Interviewer: The target is a CENP-V/GFA domain-containing protein from Arthrodermataceae: MSSKIPDTLTGGCLCKEIQYTIEIPKDISWPPDPHTCWCTQCRKATGSIILHFITFHPSTVKWNGTPAEFVSSAQGRRGFCSKCGTSLYFRDIGLPAEIEICSGTLDEEILENPQLAKDLCDPSCGRFWCKREIKSTIYENSAGKRWLEGSKSRLMYDGE

The starting design is a 64-residue minibinder: MAEVLRRNAGRDARELSMEDLRAVLAVYEEMKRGMRDYRKFGMTRDDIKAMYAVLEERERAAAQ

Where do they meet?

Designer: The binder's second helix lies against target His57, Ala97 and Glu98. The following loop reaches the target's hydrophobic patch around Ile24, Pro25, Ile28 and Phe56, and the third helix covers target Leu95 and Pro96. All structures and effects on binding here are computed, not measured.

Interviewer: How does Y38F look for binding?

Designer: Poor; predicted binding deteriorates. Binder loop residue Tyr38 only grazes target Glu98, yet with phenylalanine the mutant finds no reliable placement. The missing hydroxyl may matter beside that carboxylate.

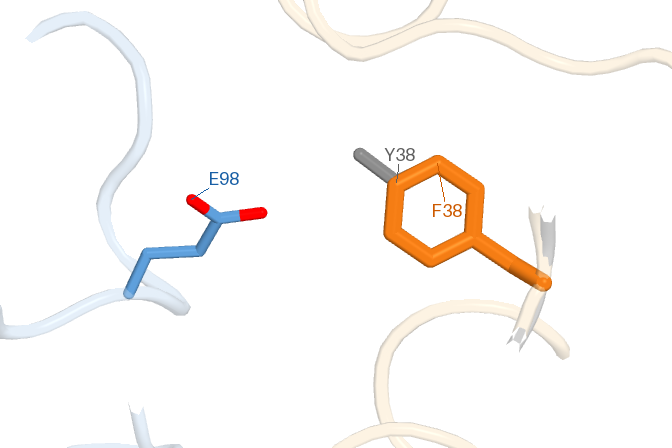
Y38F overlaid on the parent's pose near target Glu98, with the old side chain gray, the new one orange and target residues blue. These views use one predicted model apiece and draw its polar contacts as dashes; a bond that most other predictions lack is treated as absent in the text.

Interviewer: Would K32A make a stronger or weaker candidate?

Designer: Neither; it is predicted to be equivalent. In the second helix, binder Lys32 rests against target His57 and forms a salt bridge with Glu98. Alanine merely brushes His57 and Ala97, so that bridge seems dispensable. The parent stays.

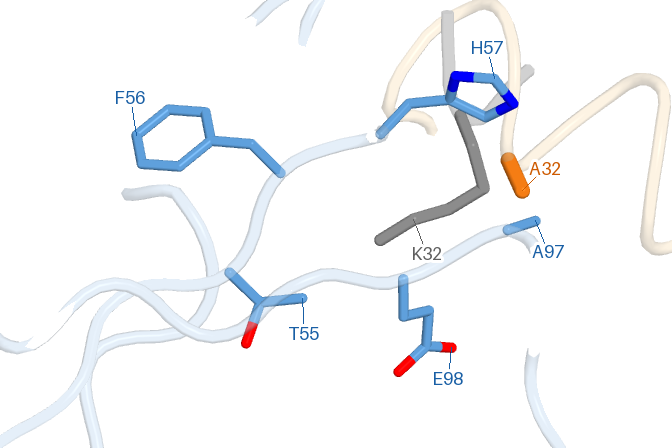
K32A with target Phe56, His57, Ala97 and Glu98.

Interviewer: Characterise the effect of G34L+D37Q.

Designer: Unfavourable: modelled binding suffers, and the pose becomes uncertain. Binder Gly34, ending the second helix, skims target Pro25 and Ile28, while Asp37's backbone hydrogen-bonds to target Ser29. Leucine might crowd the turn, but either swap could be responsible.

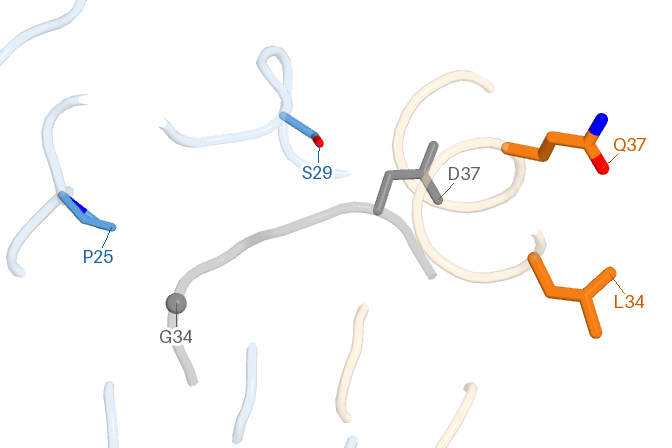
G34L+D37Q overlaid on the parent's pose near target Pro25 and Ser29.

Interviewer: Is binding gained or reduced with K32L+R33T?

Designer: Reduced, in the prediction. Both original binder side chains lean on target His57, and their shorter, branched replacements leave no dependable pose. Alanine is tolerated at 32, so lost charge there is an unlikely explanation, but the swaps cannot be separated.

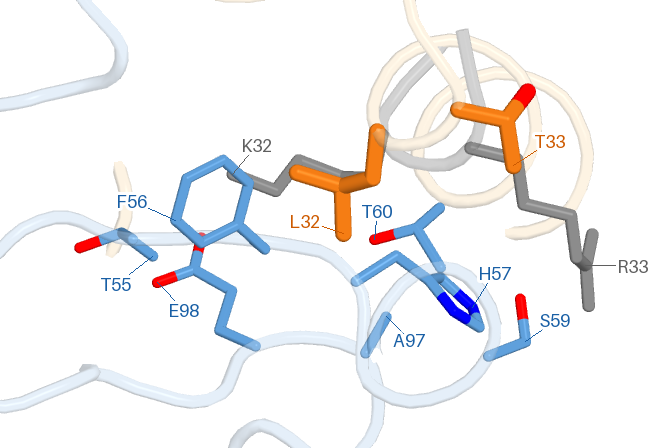
K32L+R33T overlaid on the parent's pose near target His57, Ser59 and Glu98.

Interviewer: How does E29T look?

Designer: Unremarkable, with predicted binding unchanged. Binder Glu29, in the second helix, hardly reaches target His57 and Ala97, and threonine does no more. The swap is not kept.

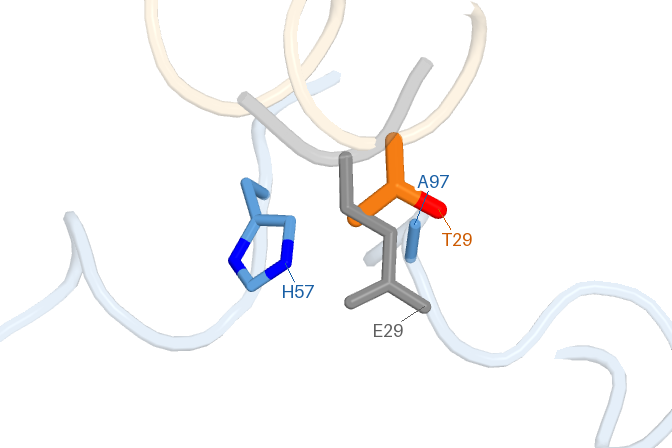
E29T with target His57 and Ala97.

Interviewer: Would K49F be stronger or weaker?

Designer: Neither, the model suggests. Binder Lys49, in the third helix, hydrogen-bonds to target Gln75 and pairs with Asp92. Phenylalanine gives up both but still sits against Gly94 and Leu95, which may be enough. Lysine stays.

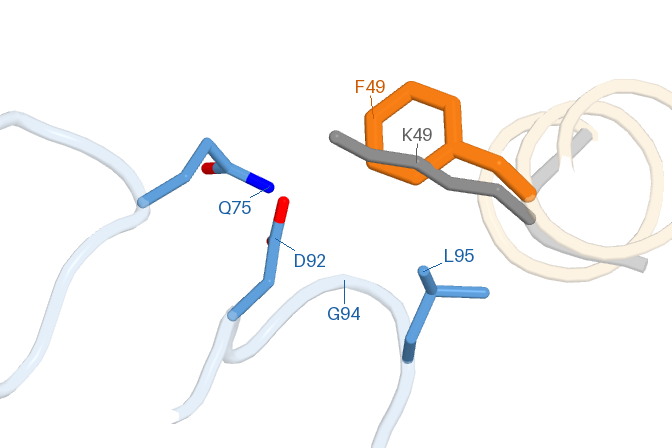
K49F with target Gln75, Asp92, Gly94 and Leu95.

Interviewer: What is the effect of R45I?

Designer: Unfavourable: computed binding suffers. Binder Arg45, also in the third helix, lies on target Leu95 and forms a salt bridge with Glu98. Isoleucine offers hydrophobic surface without the charge, and no convincing pose emerges.

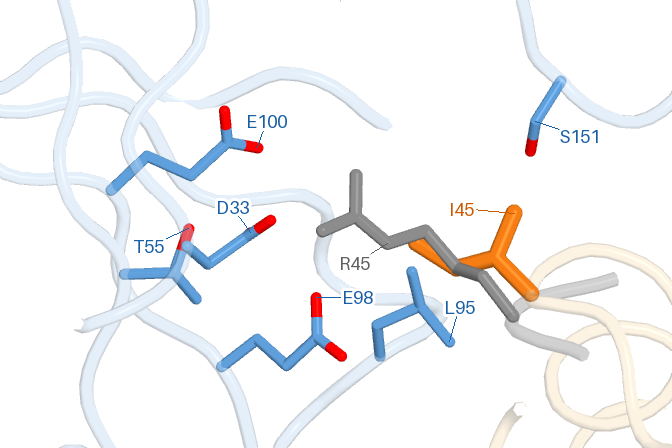
R45I with target Leu95, Glu98 and Glu100.

Interviewer: Is binding gained or reduced with E29L?

Designer: Predicted binding is reduced, with no secure placement. Binder Glu29's faint contacts don't explain this, though a bulky nonpolar group may sit poorly beside target His57.

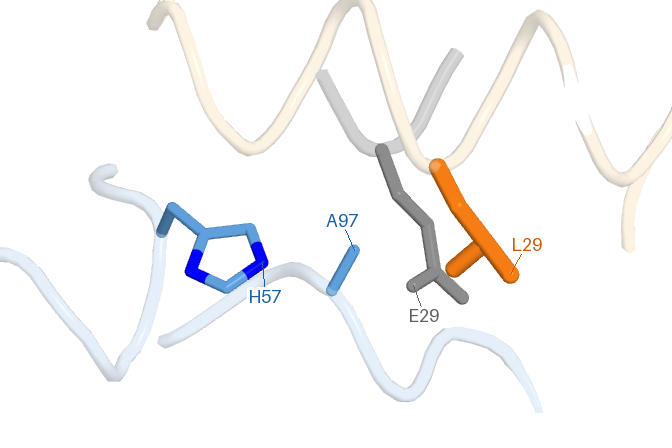
E29L with target His57 and Ala97.

Interviewer: And how does E29D look?

Designer: Promising: predicted binding improves. Where glutamate only brushes target His57, binder Asp29 hydrogen-bonds to it, and binder Arg33 gains a hydrogen bond to target Ser59. The shorter side chain presumably positions its carboxylate better. This mutant becomes the parent.

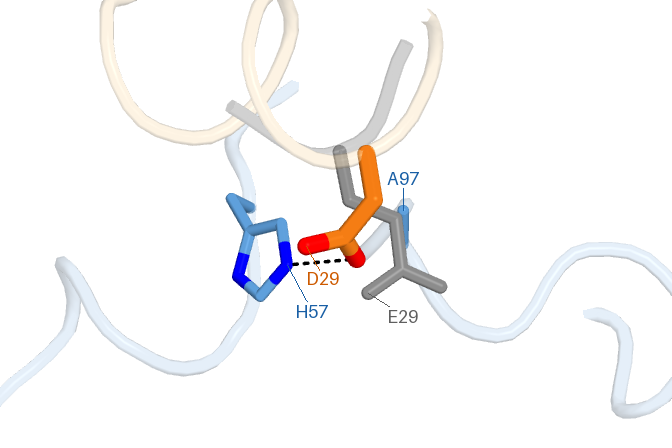
E29D with target His57 and Ala97.

Interviewer: Would R45E be a stronger or weaker candidate?

Designer: Much weaker, by prediction, and without a trustworthy pose. In this parent, binder Arg45 bridges to target Glu98 and Glu100. Reversing its charge probably turns attraction into repulsion.

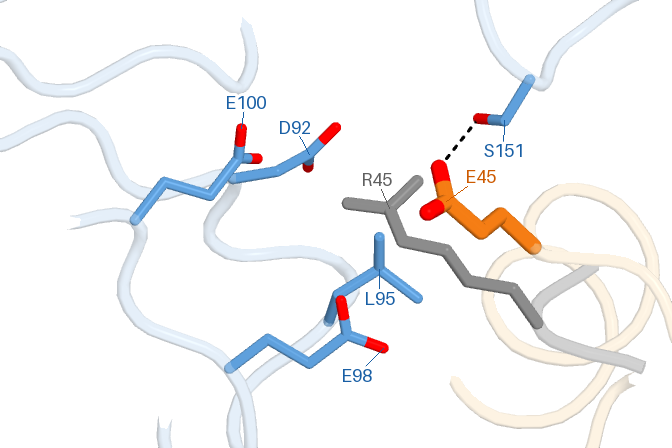
R45E with target Leu95, Glu98 and Glu100.

Interviewer: Characterise R45N+Y52I.

Designer: Unfavourable: modelled binding suffers. Binder Asn45 keeps target Leu95 and hydrogen-bonds to Ser151, but the salt bridges vanish. Further along the helix, Ile52 contacts target Pro96 as tyrosine does. The binder's loop also loses its backbone bonds to target Ser29. The missing positive charge fits the other swaps at 45, although Y52I may contribute.

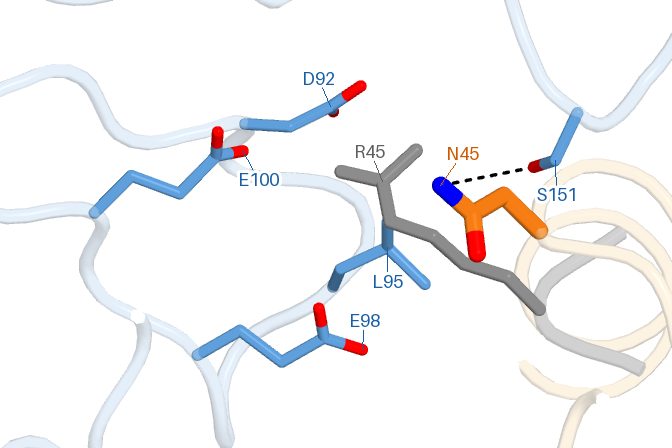
R45N with target Leu95, Glu98, Glu100 and Ser151.

Interviewer: Is binding gained or reduced with D29R?

Designer: Sharply reduced, the model says, and the pose is unresolved. Binder Asp29's hydrogen bond to target His57 goes, and a long, positive side chain probably cannot substitute for a compact acceptor.

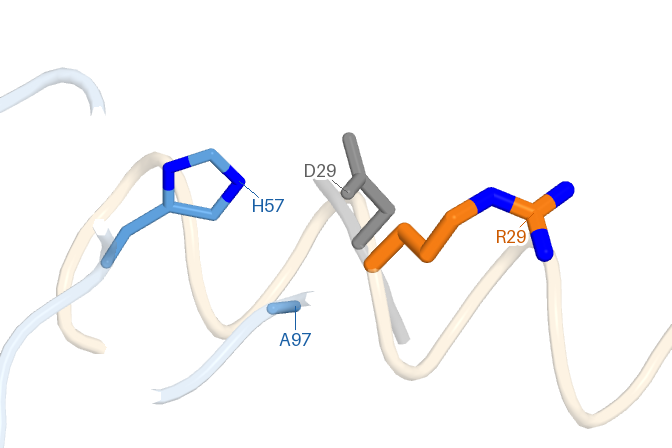
D29R with target His57 and Ala97.

Interviewer: How does M35A look?

Designer: Unremarkable; predicted binding holds. Binder loop residue Met35 touches target Ile24, Pro25, Ile28, Phe56 and Thr60. Alanine retains Pro25, Ile28 and the backbone hydrogen bond to Ser29, while binder Arg36 gains a salt bridge with target Asp27, perhaps compensating. The parent stays.

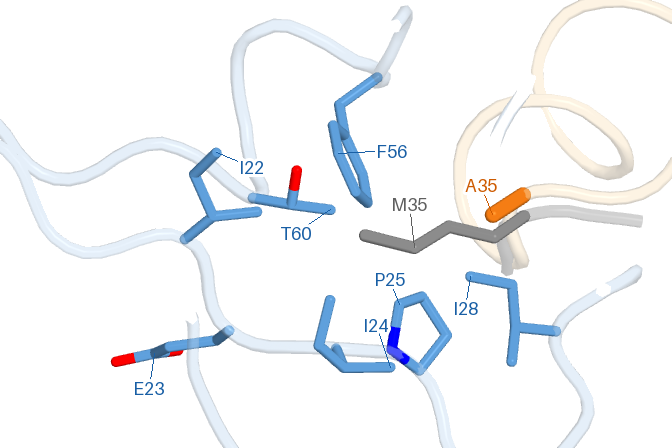
M35A with target Ile24, Pro25, Ile28, Phe56 and Thr60.

Interviewer: Would D37P be stronger or weaker?

Designer: Far weaker in the prediction, with no settled pose. Binder Asp37 bonds to target Ser29 through its backbone. Proline lacks an amide hydrogen and restricts the chain, either of which could disrupt that pairing.

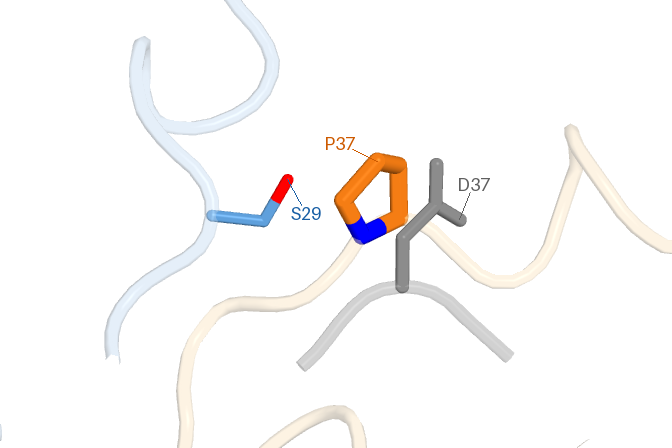
D37P with target Ser29.

Interviewer: What is the effect of M35F+F41Y?

Designer: Favourable: computed binding improves. Binder Phe35 keeps methionine's contacts and also reaches target Ile22, plausibly filling the hydrophobic patch better. Loop position 41 has no consistent target contact with either ring. That points to Phe35, but neither swap is tested alone. Both pass into the new parent.

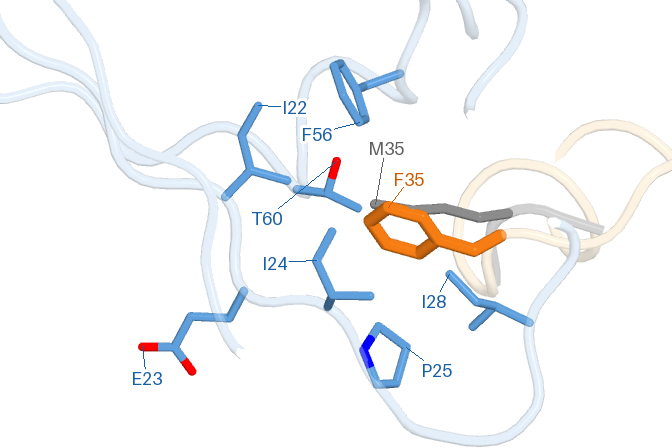
M35F with target Ile22, Ile24, Pro25, Ile28 and Phe56.

Interviewer: Is binding gained or reduced with K32M?

Designer: Gained, and the predicted gain is large. Binder Lys32 now touches target His57, Ala97 and Glu98 without a salt bridge. Methionine keeps those contacts and adds Phe56. A flexible, unbranched, uncharged chain seems to suit this partly nonpolar spot, reaching where alanine cannot. This is the new parent.

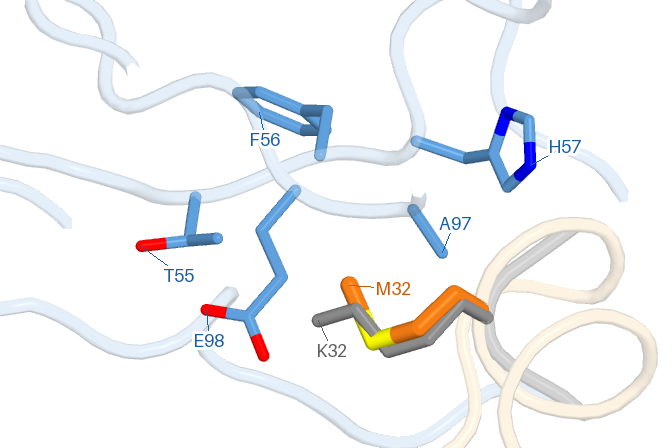
K32M with target Phe56, His57, Ala97 and Glu98.

Interviewer: How does M1P+R58K look?

Designer: Unremarkable, with modelled binding unchanged. Neither the binder's first residue nor position 58 in its third helix engages the target steadily, before or after. Neither swap is kept.

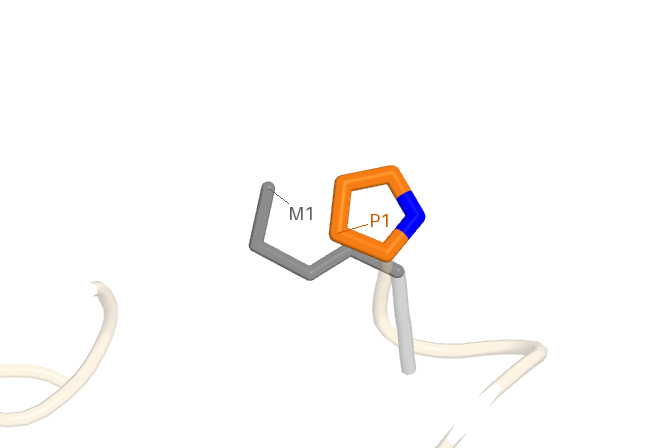
M1P, with no target residue close enough to draw.

Interviewer: Would Y38T be stronger or weaker?

Designer: Much weaker, the prediction says. In this parent, binder Tyr38 lies against target Glu98 and hydrogen-bonds to it. Threonine loses that contact, and binder Met32 slips off target Phe56. Taken with Y38F, this suggests the position needs both the hydroxyl and the ring's reach.

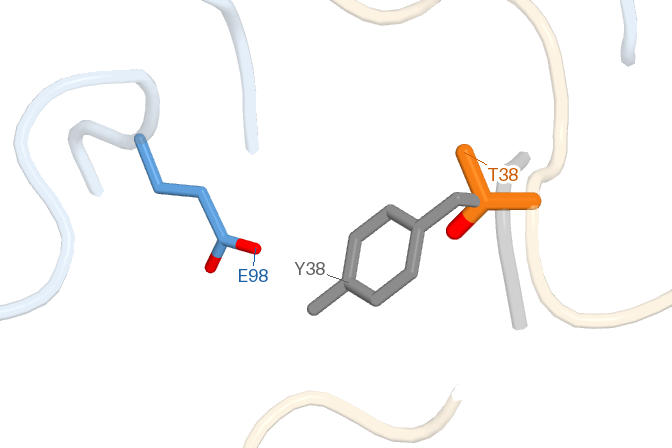
Y38T with target Glu98.

Interviewer: Characterise R11K+R58K.

Designer: Neutral: predicted binding is essentially unaltered. Binder loop position 11 and helix position 58 keep their charge and stay clear of lasting target contact. Binder Asp46 and Asp47 pick up contacts with target Lys152, without evident benefit, so the parent stands.

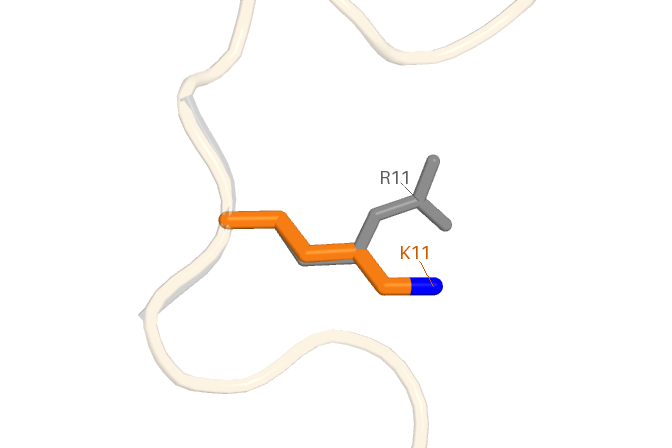
R11K, with the parent overlaid on the mutant's pose and no target residue close enough to draw.

Interviewer: Which design comes out best?

Designer: The one carrying E29D+K32M+M35F+F41Y, predicted to bind far better than the start, with a confidently modelled interface: MAEVLRRNAGRDARELSMEDLRAVLAVYDEMMRGFRDYRKYGMTRDDIKAMYAVLEERERAAAQ

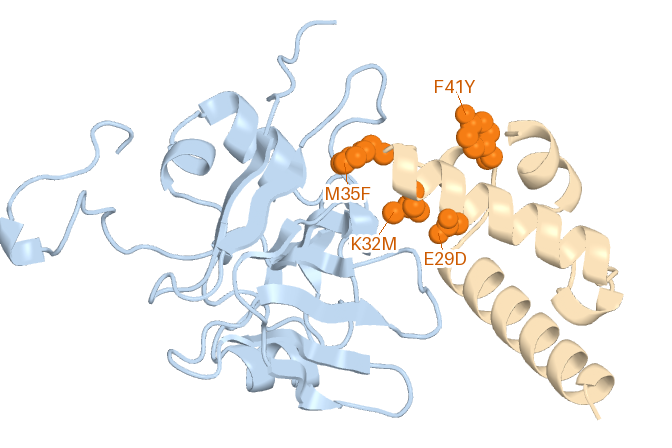
The final complex, with the target pale blue, the binder pale orange and side chains that differ from the start as orange spheres.

Interviewer: So what does this target want from a binder?

Designer: The predictions favour nonpolar packing bordered by well-placed polar groups. At binder position 32, that means methionine reaching target Phe56. At 35, it probably means phenylalanine against the target's Ile22, Ile24 and Ile28 patch, although alanine is tolerated. Target His57 prefers a short acceptor, aspartate, at binder 29. The target's acidic area around Glu98 is best met by binder Tyr38's hydroxyl and Arg45's positive charge, and the binder's backbone at 35 and 37 should stay paired with target Ser29.

The predictions argue against leucine or arginine at binder 29, proline at 37, replacing Tyr38, and removing or especially reversing the charge at 45. Not every salt bridge matters, since those of binder Lys32 and Lys49 appear expendable, and the swaps at 1, 11 and 58, away from the interface, bring no predicted gain.